A binder for this site on a putative tail fiber protein has to meet two kinds of chemistry at once. The target's strands expose aromatic and aliphatic side chains, which shed water readily, while charged groups on the same strands and in neighboring loops need polar partners if they are buried. The binder is a helical miniprotein of 86 residues. Every verdict on binding below comes from a prediction of the interface, so structures and outcomes alike are computed rather than measured.

Target sequence: MAFEQWGINSAGNNGSEGESGWYAFPVNFNSACFALFCGLRNTDTNNPTNYDSEVQPRNWTTTKFNVYKQNYGGNPWFGSFIWFAIGR

Starting binder: MELEEIAESLIKDVDELNKKEEFEEFLEKMASEFNEATDSESVQGAYKALRVIYGLFKKNPNGEKAFKSFAQQLKQFIRAVVEMNE

The binder lays helices 3 and 4 across the target's strands, and the loop between these helices meets target Tyr51, Asp52 and Ser53. Each round edits the parent, the best design so far, and is compared with it. Residues belong to the binder unless identified as the target's.

## Round 1: Ala49

Valine in place of Ala49 is predicted to impair binding. Both side chains rest against target Phe84 from helix 3, so the larger one finds no new partner. Branched valine may fit the space less well, and it also favors a helix less than alanine does. Ala49 stays.

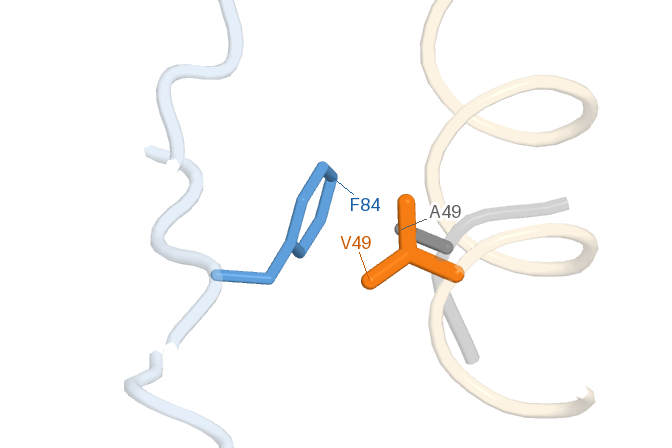
Valine in place of Ala49 beside target Phe84, with the old side chain gray, the new one orange and the target blue. Here and below, any dashes link polar atoms that lie close in one sampled model; the discussion ignores those that don't recur across predictions.

## Round 2: Gly45

With arginine in place of Gly45, predicted affinity is higher. Glycine on helix 3 only grazes target Glu4 and Phe84, whereas arginine lies against that glutamate and forms a salt bridge with it. The charge pairing probably explains the gain, which comes even though Phe57 loses its packing against target Glu54. This design becomes the parent.

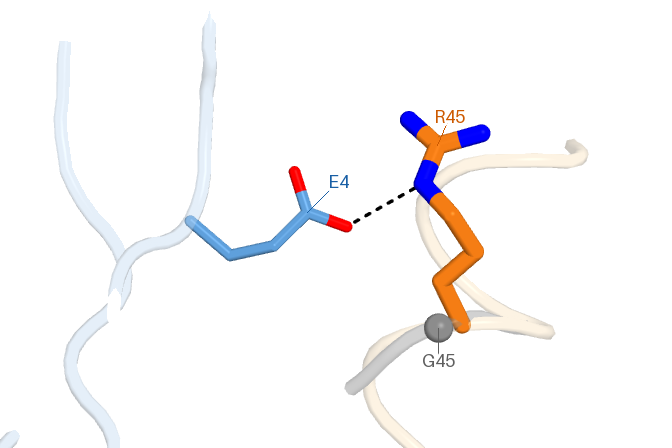
Arginine in place of Gly45, with target Glu4.

## Round 3: Gln76

Threonine in place of Gln76 leaves predicted affinity about the same. The glutamine on helix 4 makes only glancing contacts. Threonine packs against target Ala35 and Phe37, and Ser69 picks up target Gln56. The added contacts bring no evident advantage, and Gln76 stays.

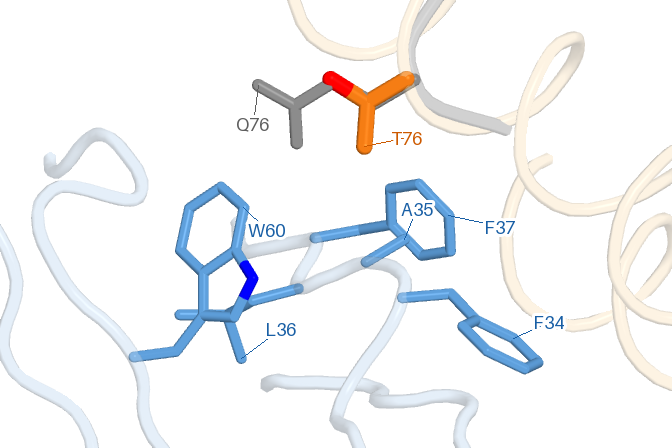
Threonine in place of Gln76, with target Phe34, Ala35, Leu36, Phe37 and Trp60.

## Round 4: Ile78

The modelled interaction gets weaker with leucine in place of Ile78. Neither residue holds a steady contact with the target, and the new packing of Gln76 against target Trp60 does not explain the loss. The edit may alter how helix 4 sits within the binder. It is discarded.

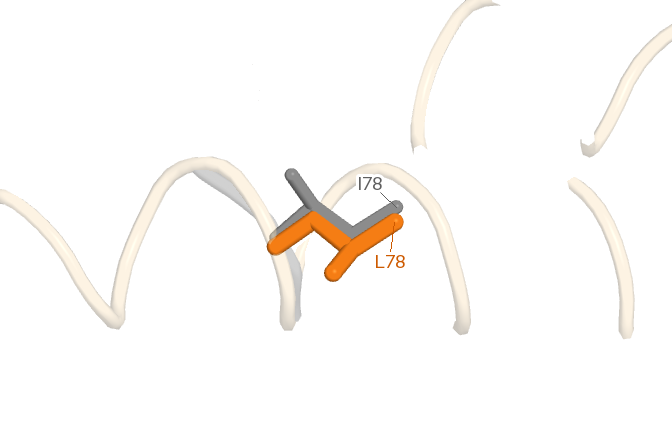
Leucine in place of Ile78, with no target residue near enough to draw.

## Round 5: Asn60 and Asn62

A design with glutamate in place of Asn60 and histidine in place of Asn62 ranks far worse. In the parent's loop, Asn60 hydrogen-bonds to the backbone of target Ser53, while Asn62 hydrogen-bonds to target Asp52 and lies against target Tyr72. The replacements lose these interactions and only brush the target loop, although Ala46 gains contact with target Ile86.

The lost hydrogen bonds may matter, as may a new negative charge near target Asp52, but this round cannot separate the edits. Both asparagines stay.

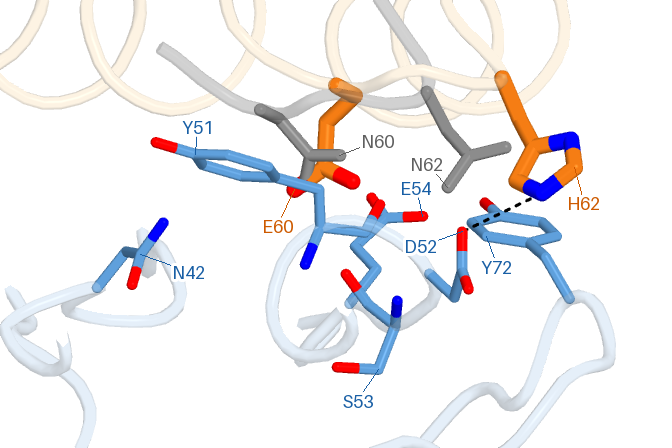
Glutamate in place of Asn60 and histidine in place of Asn62, with target residues including Tyr51, Asp52, Ser53 and Tyr72.

## Round 6: Ile53 and Lys65

Glutamate in place of Ile53, together with tyrosine in place of Lys65, is predicted to impair binding severely. In the parent, Ile53 sits against target Phe37 and Cys38, and Lys65 against target Tyr72. The edited binder cannot be placed reliably on the target, so its contacts are unknown. Burying a carboxylate on a nonpolar patch is a plausible cause, though the tyrosine may contribute. Neither edit is kept.

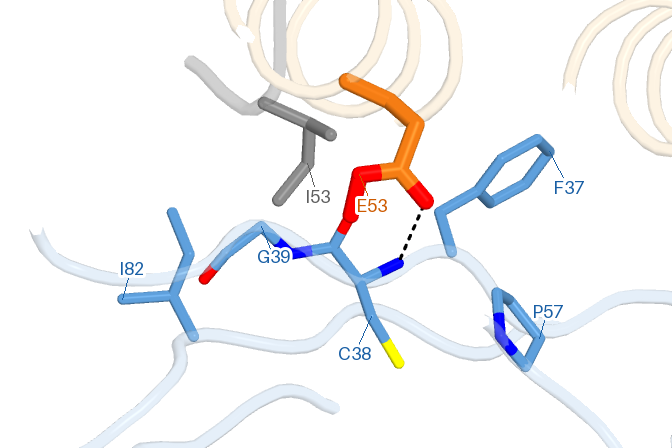
Glutamate in place of Ile53, with target Phe37, Cys38, Gly39, Pro57 and Ile82.

## Round 7: Ala66 and Glu83

With methionine in place of Ala66 and leucine in place of Glu83, the modelled interaction gets stronger. Alanine scarcely reaches target Glu54 and Tyr72, while the longer methionine packs against both. Farther along helix 4, leucine keeps the glutamate's contact with target Phe34 and its backbone hydrogen bond to target Arg88. Elsewhere, Lys65 gains a salt bridge with target Asp52, Ser69 meets target Gln56, and Asn62 trades target Tyr72 for target Tyr51.

Methionine may fill a gap, and leucine may suit an aromatic neighbor better than a charged residue does, but neither is tested alone. Both enter the new parent.

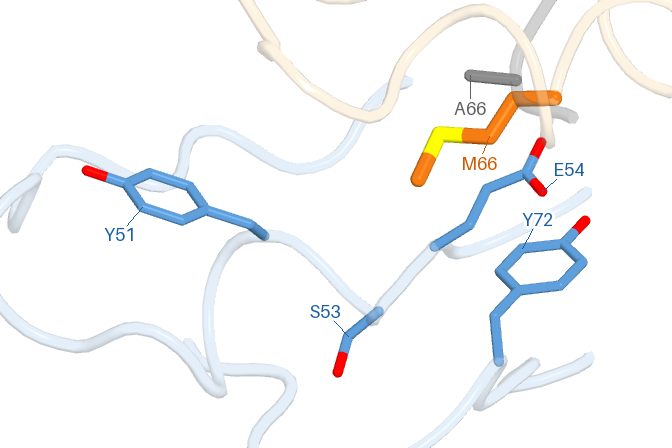
Methionine in place of Ala66, with target Tyr51, Ser53, Glu54 and Tyr72.

## Round 8: Ala46 and Lys65

Serine in place of Ala46 and glycine in place of Lys65 together lower predicted affinity. Serine settles against target Phe84, which alanine only skims, and Ile53 gains contact with target Phe37. Glycine, however, gives up the lysine's salt bridge with target Asp52 and its packing against target Tyr72, and Asn62 loses target Tyr51. Trading a well-engaged side chain for flexible glycine in a helix is a likely cost, though a share for serine cannot be excluded. The parent stands.

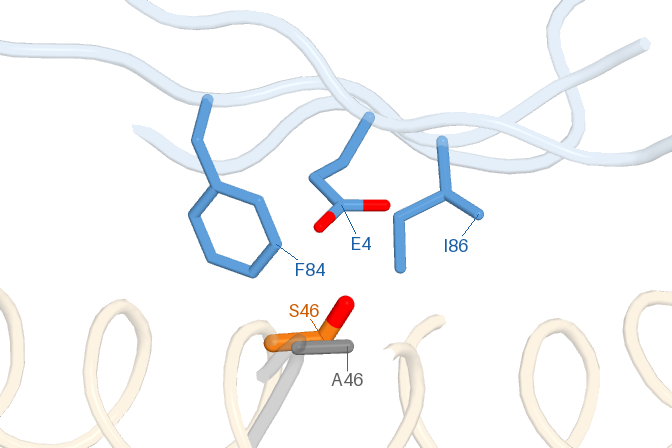
Serine in place of Ala46, with target Glu4, Phe84 and Ile86.

## Round 9: Phe57

Tyrosine in place of Phe57 is predicted to improve binding. In this parent, the phenylalanine on helix 3 has no lasting target contact. Tyrosine packs against target Glu54 and hydrogen-bonds to it, while Met66 extends its contacts to target Asp52 and Ser53. The added hydroxyl appears to give the carboxylate a partner while preserving the ring's bulk. Tyr57 is carried forward.

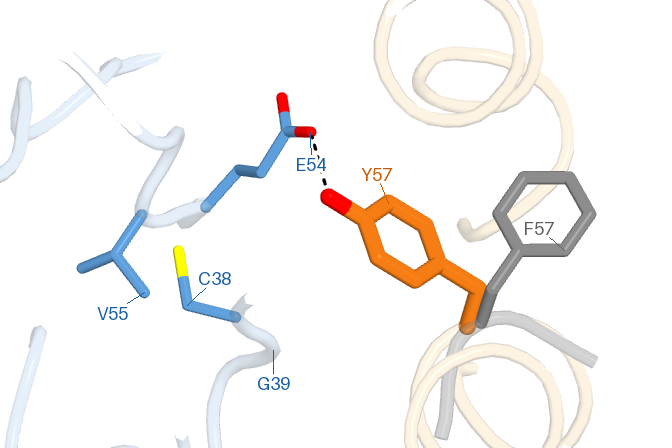
Tyrosine in place of Phe57, with target Cys38, Gly39, Glu54 and Val55.

## Round 10: Lys19 and Glu86

With asparagine in place of Lys19 and glutamine in place of Glu86, the design ranks about level with the parent. Loop position 19 does not engage the target in either form, and the terminal residue only brushes target Arg88, whether charged or neutral. Neither edit is adopted.

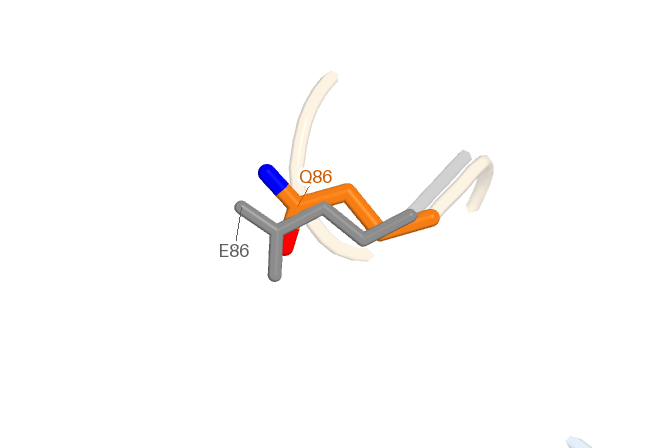
Glutamine in place of Glu86, with no target residue close enough to show.

## Round 11: Glu16 and Met84

Glycine in place of Glu16 and isoleucine in place of Met84 make little difference to predicted binding. Position 16, on helix 1, has no steady target partner. On helix 4, isoleucine retains the methionine's packing against target Phe34 and Ile86, adding contact with target Ala2 and a backbone hydrogen bond to target Arg88. Target Phe84 gains Ala46 as a neighbor but loses Leu50 and Ile53. These changes may offset one another, and the parent is retained.

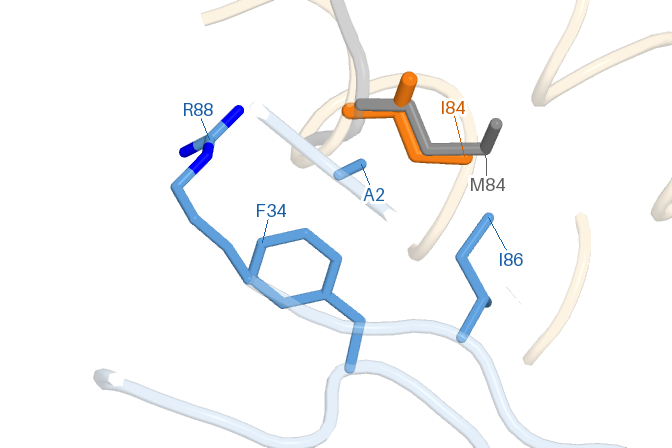
Isoleucine in place of Met84, with target Ala2, Phe34, Ile86 and Arg88.

## Round 12: Glu25

Alanine in place of Glu25 leaves the modelled interaction essentially unchanged. Neither side chain engages the target from this position on helix 2, and Glu25 stays.

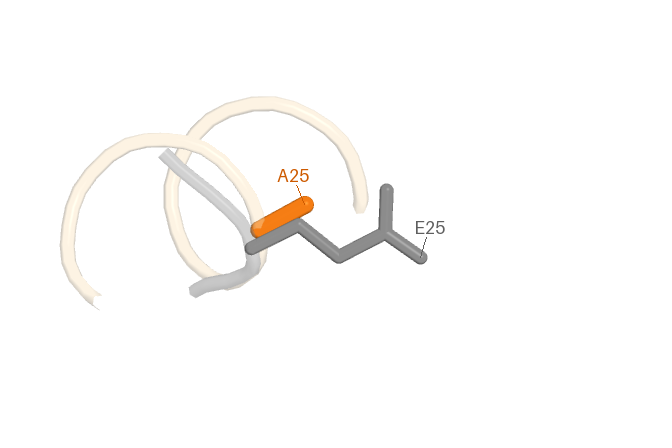
Alanine in place of Glu25, with no target residue in drawing range.

## Round 13: Asn62

With glycine in place of Asn62, predicted affinity holds about steady. The loop residue loses its packing against target Tyr51 and its hydrogen bond to target Asp52, while Asn60 gains a hydrogen bond to the backbone of target Ser53, perhaps in compensation.

Asn62 is kept, but its side chain seems dispensable in this parent. The drop in round 5 may therefore owe more to the incoming glutamate or histidine, or to losing Asn60, than to losing Asn62.

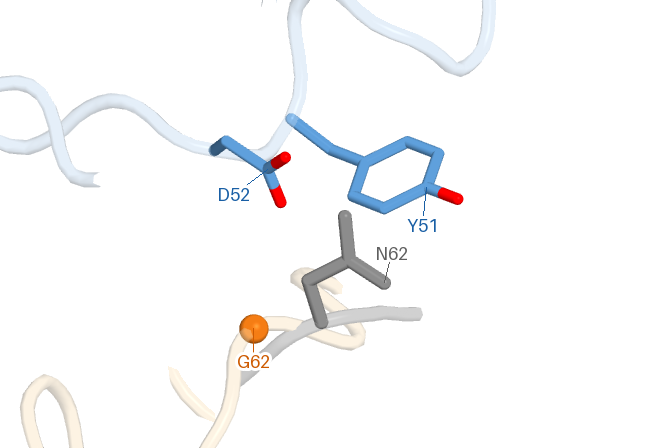
Glycine in place of Asn62, with target Tyr51 and Asp52.

## Round 14: Tyr57

Lysine in place of Tyr57 makes the modelled interaction much weaker. The tyrosine's packing and hydrogen bond with target Glu54 give way to a salt bridge with that residue and a hydrogen bond to the backbone of target Cys38. Leu50 and Ile53 leave target Phe84 and Asn62 leaves target Tyr51, while Ala46 meets target Phe84 and Leu50 meets target Phe37.

The salt bridge may not repay the cost of stripping water from lysine and removing the ring. Of the residues tried here, only tyrosine combines a ring with a side-chain hydrogen bond donor, and it stays.

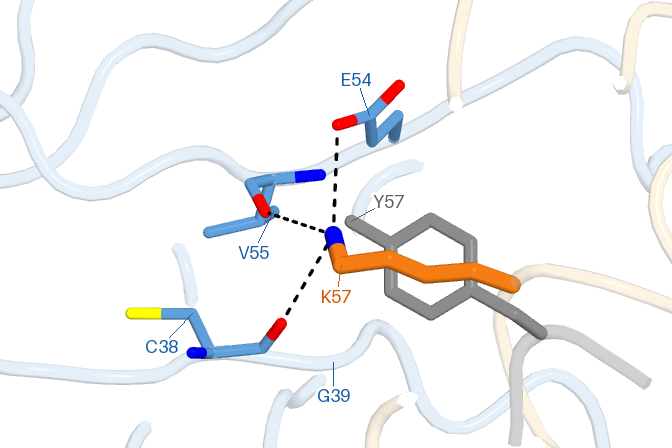
Lysine in place of Tyr57, with target Cys38, Gly39, Glu54 and Val55.

## Round 15: Gln44

Serine in place of Gln44 has no clear effect on predicted binding. Although it adjoins Arg45 on helix 3, this position makes no sustained target contact with either side chain. The edit is set aside.

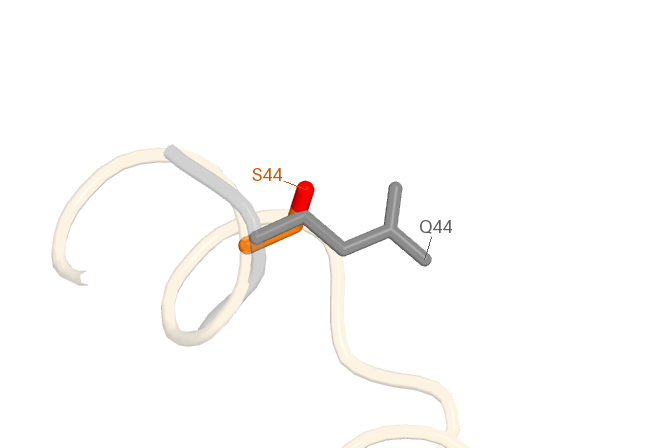
Serine in place of Gln44, with no target residue near enough to appear.

## Round 16: Asp13

The design with glutamate in place of Asp13 ranks about the same as the parent. The edit preserves the charge at a helix 1 position outside the interface, and Asp13 remains.

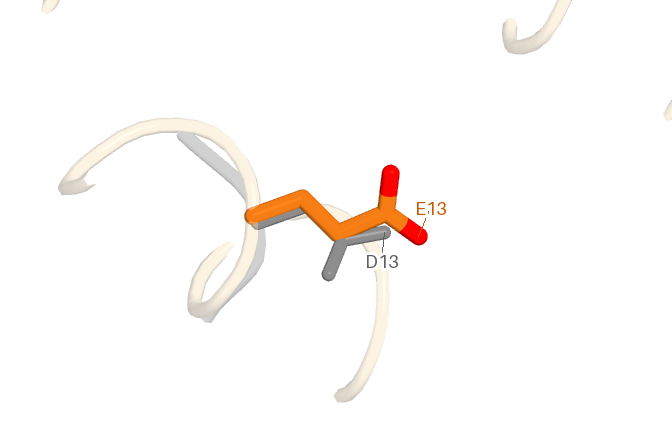
Glutamate in place of Asp13, with no target residue close enough to draw.

## Round 17: Glu8

Aspartate in place of Glu8 leaves predicted affinity much as it was. Neither acid holds a contact with the target from helix 1, so shortening the side chain removes nothing from the interface. The parent keeps Glu8.

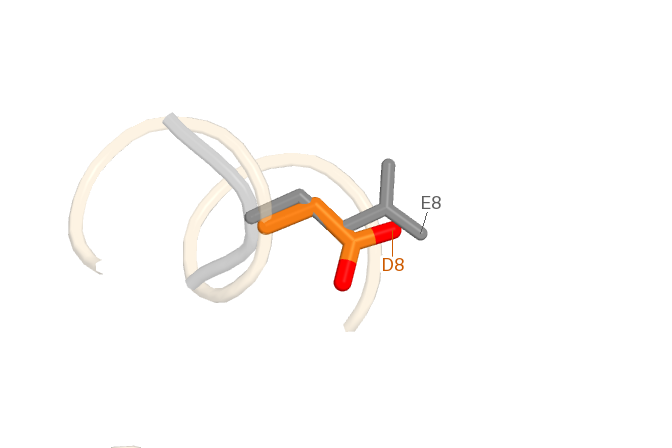
Aspartate in place of Glu8, with no target residue near enough to show.

## Round 18: Lys59 and Met84

Glutamine in place of Lys59, paired with isoleucine in place of Met84, is predicted to leave binding about unchanged. Position 59 loses a faint contact with target Asn42. Isoleucine again keeps target Phe34 and Ile86 and adds target Ala2 and the backbone hydrogen bond to target Arg88. Gln76 gains target Trp60, but Leu50 loses target Phe84 and Gln73 loses target Phe37. Together with round 11, this suggests that position 84 accepts either nonpolar side chain. Neither edit is carried forward.

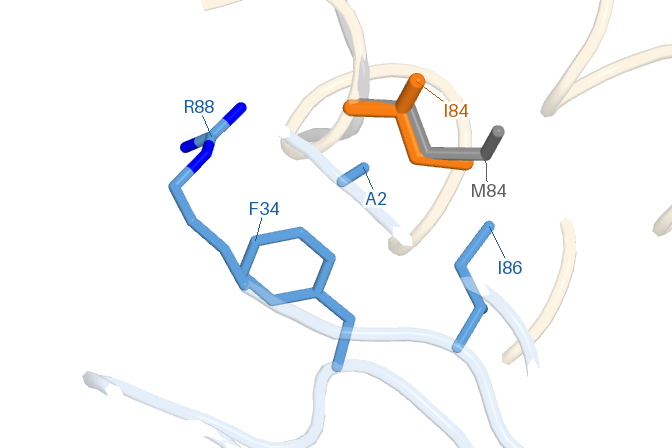
Isoleucine in place of Met84, beside target Ala2, Phe34, Ile86 and Arg88.

## The resulting design

The best design is the parent from round 9, with arginine in place of Gly45, tyrosine in place of Phe57, methionine in place of Ala66 and leucine in place of Glu83. It ranks far better than the starting binder, and its interface is predicted with confidence.

Final binder: MELEEIAESLIKDVDELNKKEEFEEFLEKMASEFNEATDSESVQRAYKALRVIYGLYKKNPNGEKMFKSFAQQLKQFIRAVVLMNE

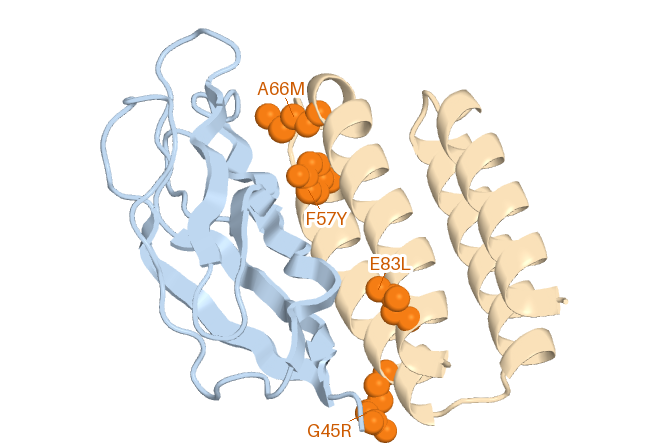
The whole final complex, with the target pale blue, the binder pale orange and the side chains that differ from the start as orange spheres.

## What the target wants

The predictions favor a nonpolar face on helix 3, where a small Ala49 and the larger Leu50, Ile53 and Leu56 together cover target Cys38, Gly39, Ile82 and Phe84. Helix 4 continues this surface, with Gln73 and Phe77 on target Phe37 and nonpolar side chains at 83 and 84 on target Phe34.

Around that face, the favored designs give the target's acids suitable partners: Arg45 for target Glu4, Lys65 for target Asp52, and the hydroxyls of Tyr57 and Ser69 for target Glu54. A long, flexible Met66 packs against target Glu54 and Tyr72, while Asn60 and Pro61 hold the loop against target Tyr51. The evidence is clearest for Arg45 and Tyr57, since Met66 and Leu83 are supported only as a pair.

The predictions argue against valine at 49, leucine at 78 and especially lysine at 57, despite its salt bridge. Paired edits also cast doubt on glutamate at 53 or 60 and on giving up Lys65. The edits tried on helices 1 and 2, away from the interface, offer no predicted gain.